# Tuning a minibinder against the chi subunit of DNA polymerase III

The binder covers a surface made largely of loops, flanked by helices, on the chi subunit of DNA polymerase III from Sulfurivirga. Aromatic rings and prolines lie there among acidic side chains and exposed backbone. All structures here are modelled, and every statement about binding is a prediction drawn from them rather than a measurement.

Target sequence: MPAWLPDANQRGVVFHVLQTQAPRFRLQHLIRLLEALWAAGRQCDLRLPSEQAVHTLDRQLWQYRADAFLPHALGSEAPETPIRLWADASPQQGDILINLHPQLPEHFKGFKLTLELLDQSPELIERGRERYRTFKKAHAVTPEVLKLTEEMLNP

Starting binder, 65 residues: SAEIERLTAEKIEVIRRVKAAGENFEFQMLLIALEIKMQELEKAPSEETANQIRQIIKEIRDILN

The predicted pose of the binder on its target:
């Protein structure tokens, strides 16, 4: 079992901090995370920075393997879908929120678990520092930080 | 079970055909339903769930043909 995979009883906020700057590894990890969470019967809501980012990820999830399909859709079009993509307001509650947006959604506390997916790019380093302070100071939640090395990402 | 194995093979085959045909909202909705029902069948085998899977696969094949 991967060390980064949340169990069913985990609550709160977890930062997945990839030890790389290349965007392709963050996408690779996202896909593997979604595969594992779907296999575990978990529901995922992904908050993305824009409509364009939603459509880009939708296409990437469609194409990631020829012989498999992660059951995903735009949240506004198919609300019963296990993996839902959002650019605008996410649902007020749910199972797992994966925040890929530069802002924290106002309703993150309605989710059992909130995941921030970060790497070593300058933008995401700064986002991580600001977000960590916001969780601690404004919401009284101390995020768990998981540093993901290449060895952990290549099982 | 042998039935789950056969339905899994049919699912893989239709996924390959759908992806070769290209992105399509109707196919996406059918594949979502198919994956949900396959997971349901694996957790709690039943003939009703298996029949629902067969119907979804048939609908996909009808559109592909």
């Amino acid at each position: 079992m991967p060390a980064w995979l949340p169990d069913a009883n985990q609550r709160g906020v977890v930062f997945h901090v990839l030890q790389t700057q290349a965007p392709r590894f963050r996408l690779q990890h996202l896909i593997r995370l979604l595969e594992a969470l779907w296999a575990a019967g978990r529901q995922c809501d992904l908050r993305l920075p824009s409509e364009q980012a939603v459509h880009t990820l939708d296409r990437q999830l469609w194409q990631y393997r020829a012989d498999a399909f992660l059951p995903h859709a735009l949240g506004s079009e198919a609300p019963e879908t296990p993996i839902r993509l959002w650019a605008d307001a996410s649902p007020q509650q749910g199972d797992i929120l994966i925040n890929l947006h530069p802002q924290l959604p106002e309703h993150f506390k309605g989710f059992k678990l909130t995941l921030e997916l970060l790497d070593q790019s300058p933008e995401l380093i700064e986002r991580g520092r600001e977000r960590y302070r916001t969780f601690k100071k404004a919401h009284a939640v101390t995020p768990e930080v998981l540093k993901l090395t290449e060895e952990m990402l290549n099982p | 079970s042998a039935e789950i194995e056969r339905l899994t093979a049919e699912k893989i085959e239709v996924i390959r055909r759908v992806k070769a045909a290209g992105e399509n909202f109707e196919f996406q909705m059918l594949l979502i339903a198919l994956e949900i029902k396959m997971q349901e069948l694996e957790k709690a085998p039943s003939e009703e769930t298996a029949n629902q899977i067969r119907q979804i696969i048939k609908e996909i094949r009808d559109i592909l043909n």

The binder's first helix meets target Trp62 and the loop from Arg65 to Ala68. A connecting loop also reaches Trp62, and the second helix runs across target Phe69, Pro71 and Pro82 to Trp38. Each mutant is made from the best design so far and compared with it.

## Around target Asp58 and Trp62

The first mutant combines E23D and I36P. Binder Glu23, in the connecting loop, touches target Arg59 and Trp62, while Ile36, in the second helix, rests on target Pro82. The pair is computed to be strongly unfavorable. No reliable bound arrangement emerges. Proline probably disrupts the helix, although the two substitutions cannot be separated.

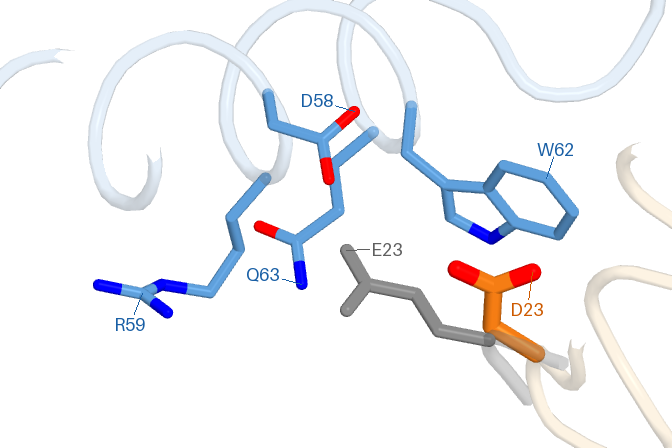
E23D overlaid on the earlier design's pose, with the old side chain gray, the new one orange, and target Asp58, Arg59, Trp62 and Gln63 blue. In every panel, a dashed line is a polar contact in that particular model; the text counts only contacts that most of the models share.

Q28H replaces a second-helix glutamine that touches target Trp62 and hydrogen-bonds to Asp58 and the His72 backbone. The mutant scores above the starting design, and Q28H is carried forward. Histidine gives up the Asp58 bond but keeps the backbone bond and nestles among target Trp62, Phe69 and His72. Its ring probably fills this aromatic site more fully.

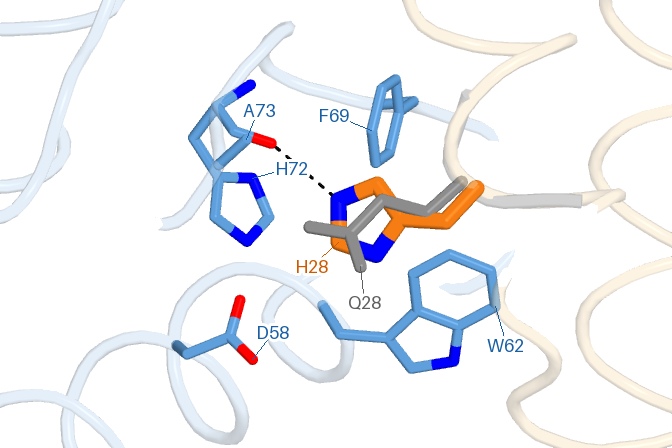
Q28H with target Asp58, Trp62, Phe69 and His72.

E23Q and F25Y come together. Binder Glu23 now lies against target Trp62 and near the similarly charged Asp58, while second-helix Phe25 grazes target Glu77. The pair is predicted to be beneficial, and both are kept. Gln23 retains the Trp62 contact and hydrogen-bonds to Asp58, whereas Tyr25 still only brushes Glu77. Relief of charge repulsion is a plausible reason, but neither substitution is tested alone.

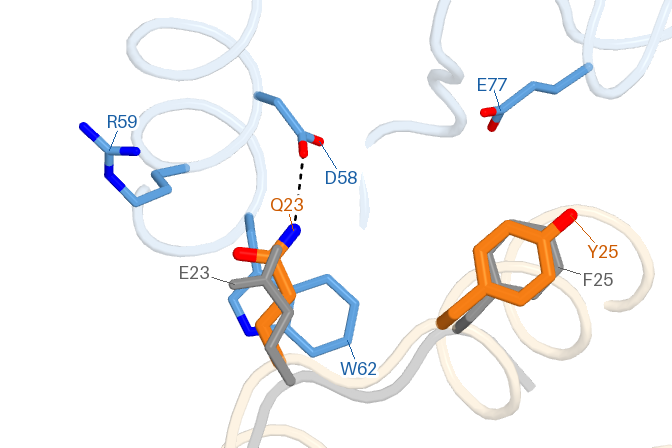
E23Q and F25Y with target Asp58, Arg59, Trp62 and Glu77.

V18Y enlarges a first-helix valine that sits against target Trp62. The mutant comes out far behind in the prediction. Tyrosine still reaches Trp62, but binder Gln23 loses its bond to target Asp58, and binder His28 its packing against target His72. The bulky ring may push its neighbors out of place.

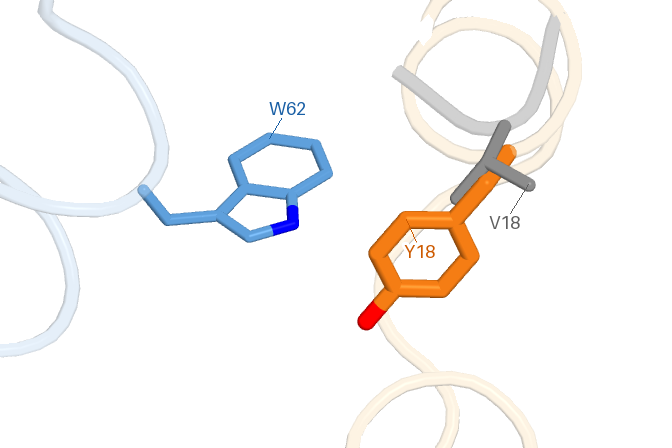
V18Y beside target Trp62.

In the second helix, F27I changes a residue that skims target Trp62, and L31A shortens one that contacts both Trp62 and Phe69. Together they score far below the best design so far. Ile27 has no stable contact, though Ala31 still reaches both rings. Binder Lys11, Ile12 and Glu35 gain contacts, but binder Arg16 loses its salt bridge to target Asp67, and His28 its packing on target His72. Lost hydrophobic bulk may shift the binder, with each substitution's share unknown.

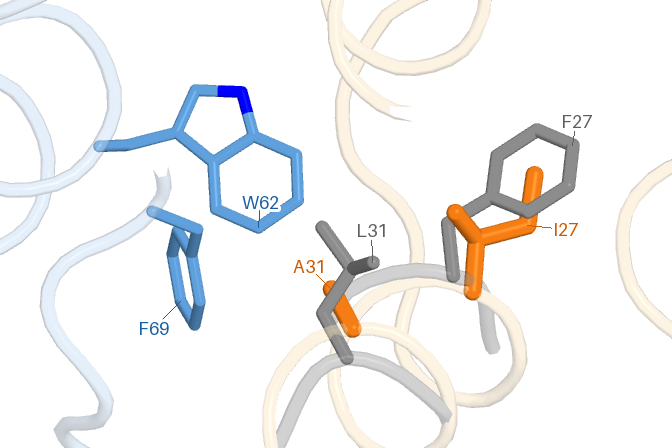
L31A and F27I with target Trp62 and Phe69.

## The edge at target Trp38 and Pro82

Q39E puts a charge on a second-helix residue that leans on target Trp38 and hydrogen-bonds to its backbone. It is predicted to be strongly deleterious. Glutamate loses the bond and only grazes target Trp38 and Gly41, although binder Glu35 gains contact with Trp38. The site probably needs a hydrogen-bond donor, which an amide supplies and a carboxylate does not.

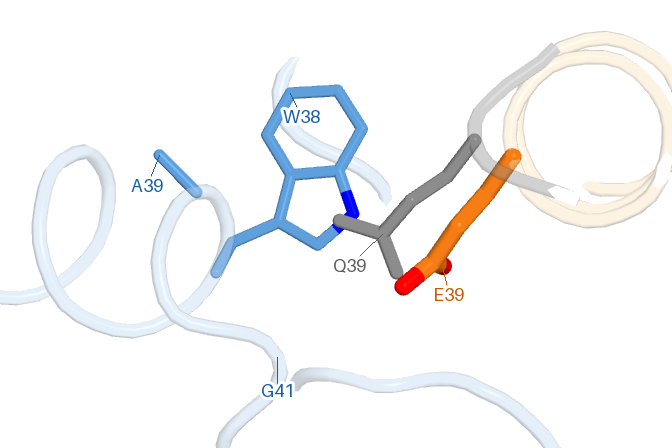
Q39E with target Trp38, Ala39 and Gly41.

I36Y places an aromatic ring where isoleucine meets target Pro82. The computed effect is highly unfavorable. Yet tyrosine keeps that contact, reaches target Trp38 and bonds to the Glu80 backbone, while binder Met29 picks up target Ala78. These contacts do not explain the result, and they show that touching more of the target need not improve a prediction.

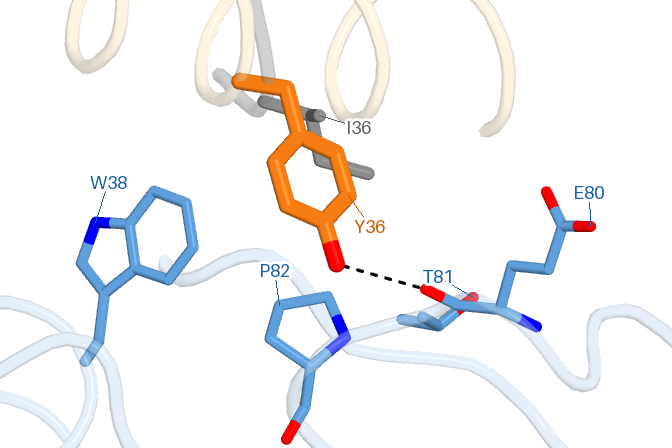
I36Y with target Trp38, Glu80, Thr81 and Pro82.

## Along target Asp67 to His72, and neighboring sites

H28M replaces the binder histidine that sits among target Trp62, Phe69 and His72 and bonds to the His72 backbone. The change is predicted to be neutral, so histidine stays. Methionine touches the same residues without the hydrogen bond, suggesting that filling the site matters more than bonding within it.

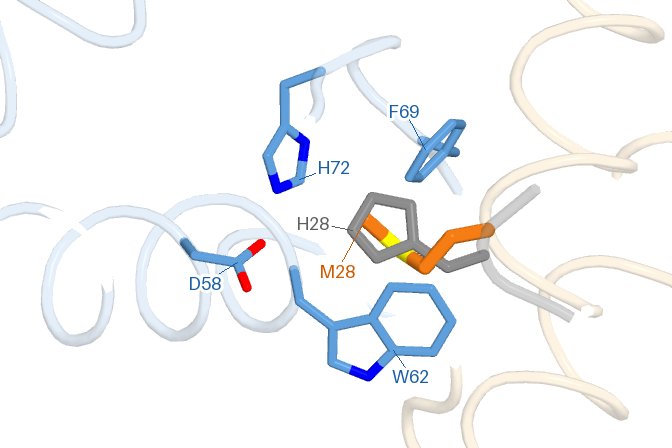
H28M with target Asp58, Trp62, Phe69 and His72.

R16Q removes the charge from a first-helix arginine that lies against target Asp67 and forms a salt bridge with it. The mutant scores about level with the best design so far and is not kept. Glutamine preserves the contact without the bridge, which may be worth little because water competes for both charges.

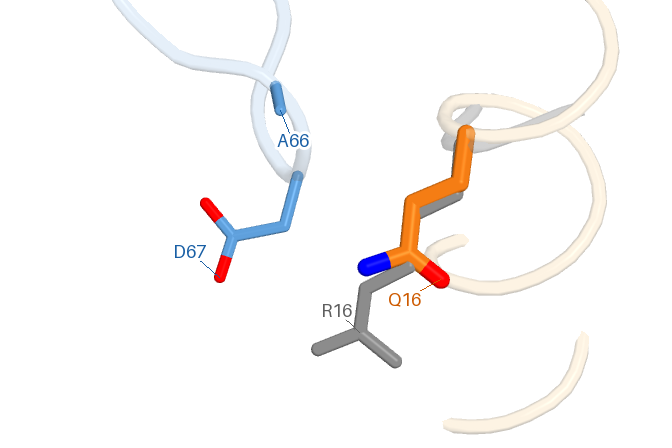
R16Q with target Ala66 and Asp67.

E35Q neutralizes a second-helix glutamate lying against target Phe69 and Pro71. The prediction hardly moves, and glutamate remains. Glutamine touches target Trp38 and Pro71 and bonds to the Phe69 backbone. That new bond may only repay the cost of shedding water.

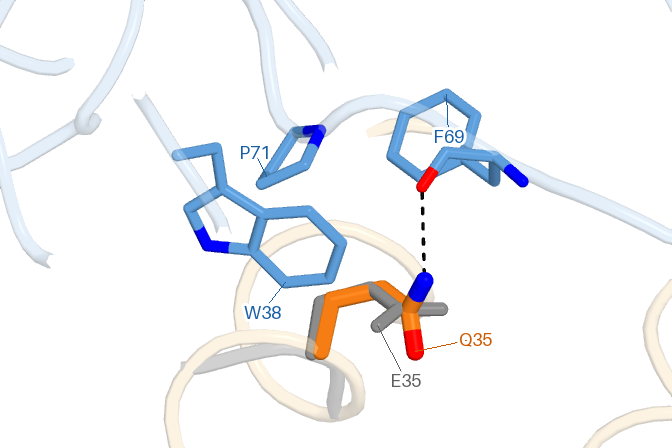
E35Q with target Trp38, Phe69 and Pro71.

I36N makes the binder side chain on target Pro82 polar. This mutant scores far below the best design so far. Asparagine still meets Pro82, and binder Glu35 gains target Trp38, but an amide is probably a poor partner for proline's nonpolar ring. Taken with the tyrosine result, this suggests a need for a compact hydrophobic residue.

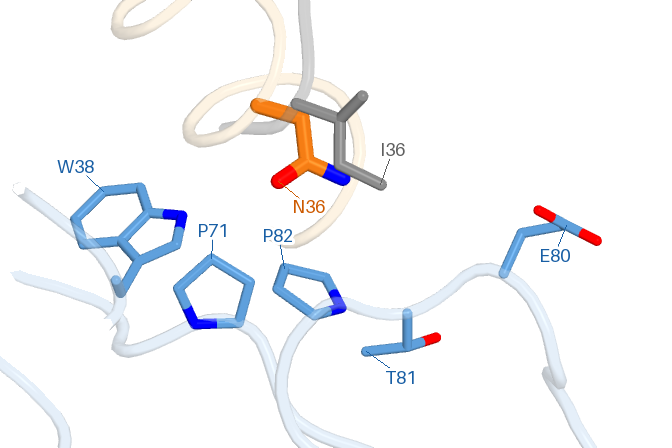
I36N with target Trp38, Pro71, Thr81 and Pro82.

R16K and E35F together alter the binder's salt bridge to target Asp67 and its contact with target Phe69 and Pro71. The pair comes out behind in the prediction. Lysine touches Asp67 without bridging, and phenylalanine meets the same partners as glutamate did. This mutant alone cannot show which substitution is responsible.

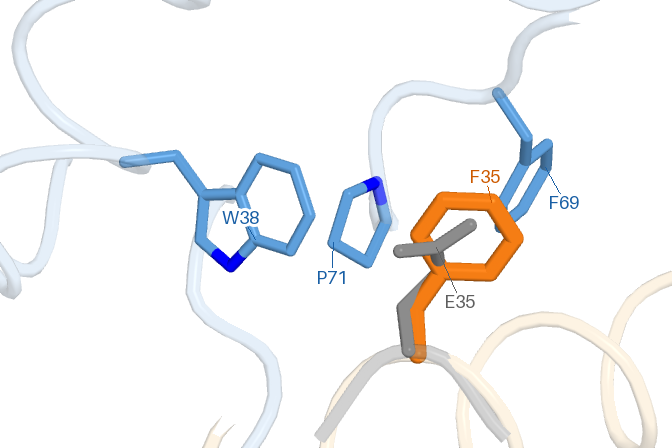
E35F with target Trp38, Phe69 and Pro71.

## The binder's first helix and connecting loop

I12Y changes a first-helix residue in only glancing contact with target Asp67. It is computed to be strongly unfavorable. Tyrosine engages Asp67 no more closely, and binder Arg16 loses its salt bridge. Since R16Q sheds that bridge at no clear predicted cost, the contacts leave this drop unexplained.

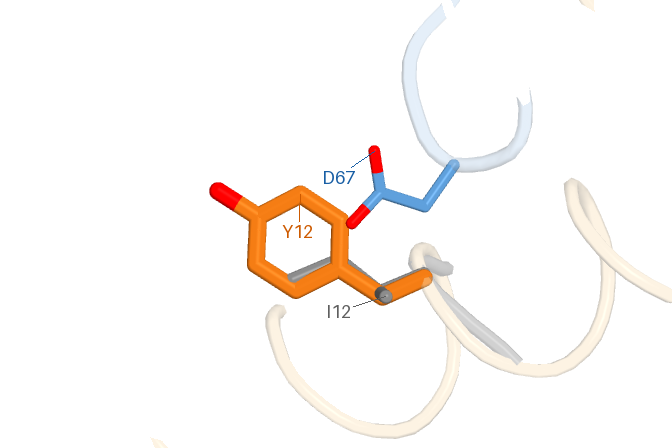
I12Y beside target Asp67.

G22D adds an acidic side chain to a loop glycine that just brushes target Trp62. The mutant falls far behind in the prediction. Aspartate finds no lasting partner, and binder Gln23 loses hold of both target Asp58 and Trp62. Glycine may permit a backbone turn that positions its neighbor.

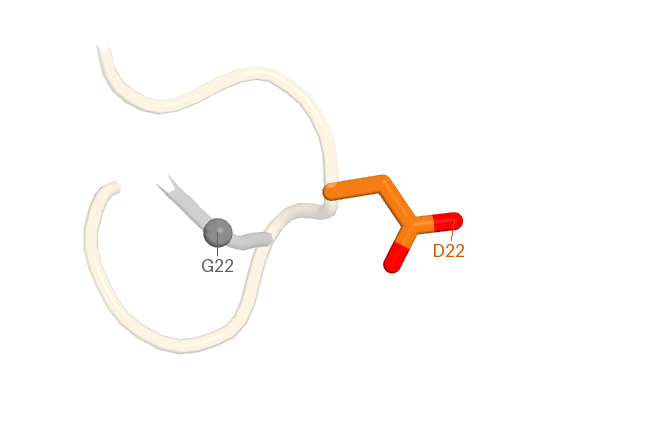
G22D, with no target residue close enough to be drawn.

R16K now appears alone, replacing the arginine paired with target Asp67. It is predicted to be neutral, and arginine is retained. Lysine keeps the contact and loses the bridge, as glutamine does. This points to E35F as the likely liability in the earlier pair, though its contacts do not show why.

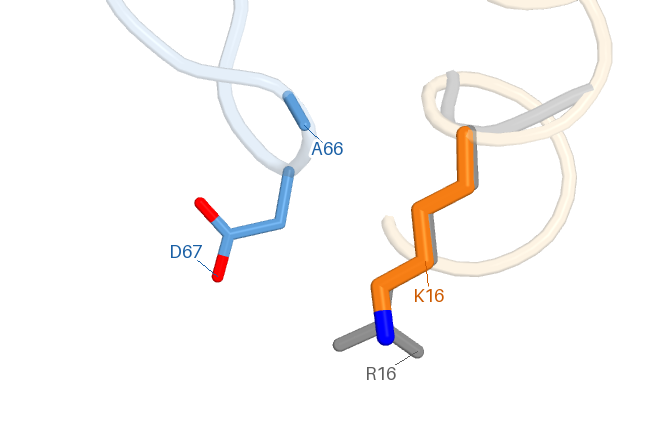
R16K with target Ala66 and Asp67.

I15A trims a first-helix isoleucine resting on target Asp67 and Ala68. The predicted effect is severely deleterious. Alanine only skims target Ala66, Asp67 and Ala68, so it is probably too short to cover this loop.

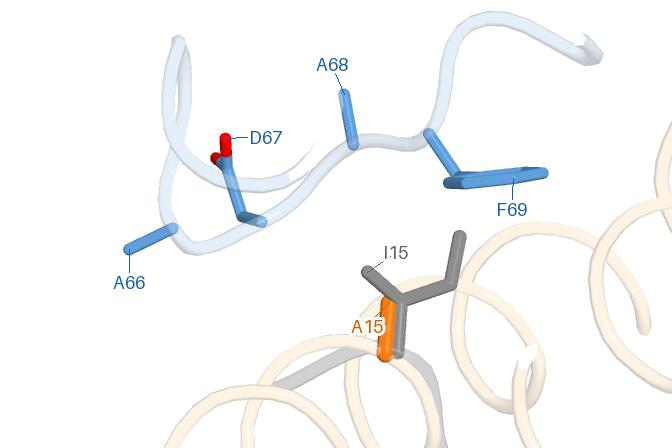
I15A with target Ala66, Asp67, Ala68 and Phe69.

Q23N shortens the loop glutamine that touches target Trp62 and bonds to Asp58. It scores about the same as the best design so far and is set aside. Asparagine keeps only the Trp62 contact, which suggests the hydrogen bond is dispensable.

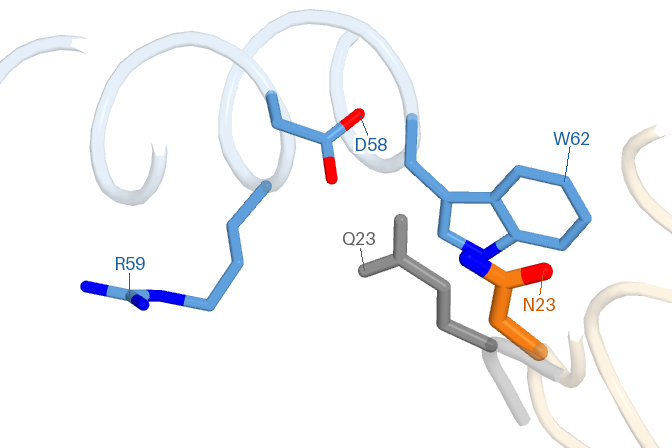
Q23N with target Asp58, Arg59 and Trp62.

Q23W puts a large aromatic group in place of that same glutamine, beside target Asp58 and Trp62. The mutant comes out ahead in the prediction and becomes the best design so far. Tryptophan also forgoes the Asp58 bond and lies against Trp62. Its broad, uncharged ring probably covers more of the target's nonpolar surface.

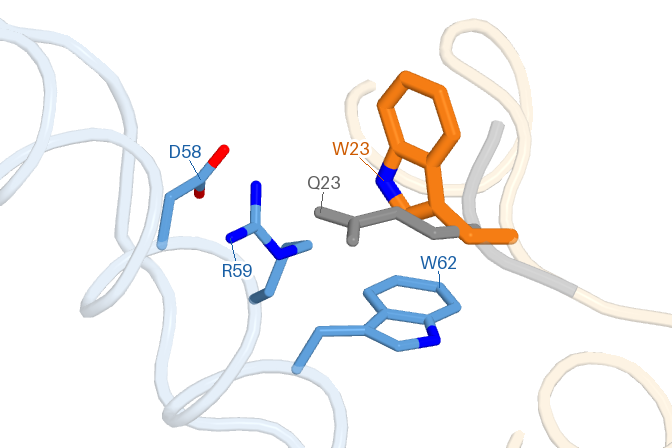
Q23W with target Asp58, Arg59 and Trp62.

## The middle of the binder's second helix

I32F enlarges an isoleucine seated among target Phe69, Pro71 and Thr81. It is computed to be highly unfavorable. Phenylalanine adds target His72 to those contacts and binder Glu35 gains interactions with target Trp38 and Phe69, but binder His28 loses target Trp62. The ring may crowd a site that isoleucine already fills.

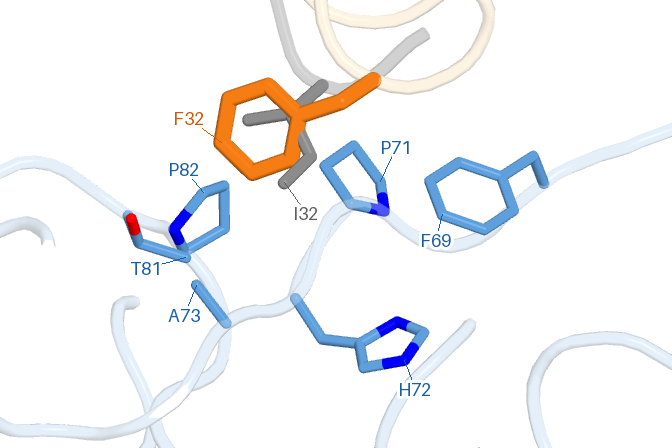
I32F with target Phe69, Pro71, His72 and Thr81.

## What this target wants from a binder

The best design overall carries E23W, F25Y and Q28H. It scores far above the starting design, and its interface is predicted with confidence.

Final sequence: SAEIERLTAEKIEVIRRVKAAGWNYEFHMLLIALEIKMQELEKAPSEETANQIRQIIKEIRDILN

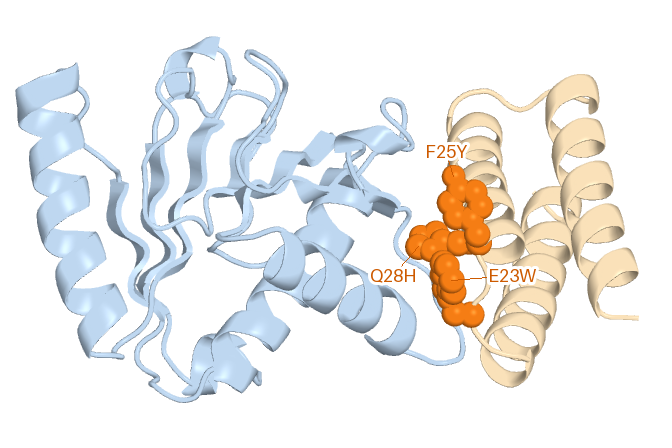
The whole final complex, with the target pale blue, the binder pale orange and the side chains that differ from the start as orange spheres.

The predictions favor close coverage of target Trp62 and Phe69. Tryptophan does best of the residues tried at binder position 23, and histidine or methionine suits position 28. Around them, the models prefer medium-sized aliphatic side chains at binder Ile15, Val18, Ile32 and Ile36, and possibly Leu31, which is changed only in a pair. The separate value of Tyr25 is unknown.

Among polar contacts, the predictions favor the amide of binder Gln39 against the target's Trp38 backbone. Binder Lys19 bonds to the backbone of target Trp62, Arg65 and Ala68, but its importance is untested. Binder position 16 tolerates losing its salt bridge, and position 35 accepts glutamate or glutamine.

The predictions argue against aromatic rings at binder positions 12, 18, 32, 36 and probably 35. They also disfavor trimming Ile15, making position 36 polar, and placing acidic residues at 22, 39 and probably 23. Proline within the second helix is likely best avoided too.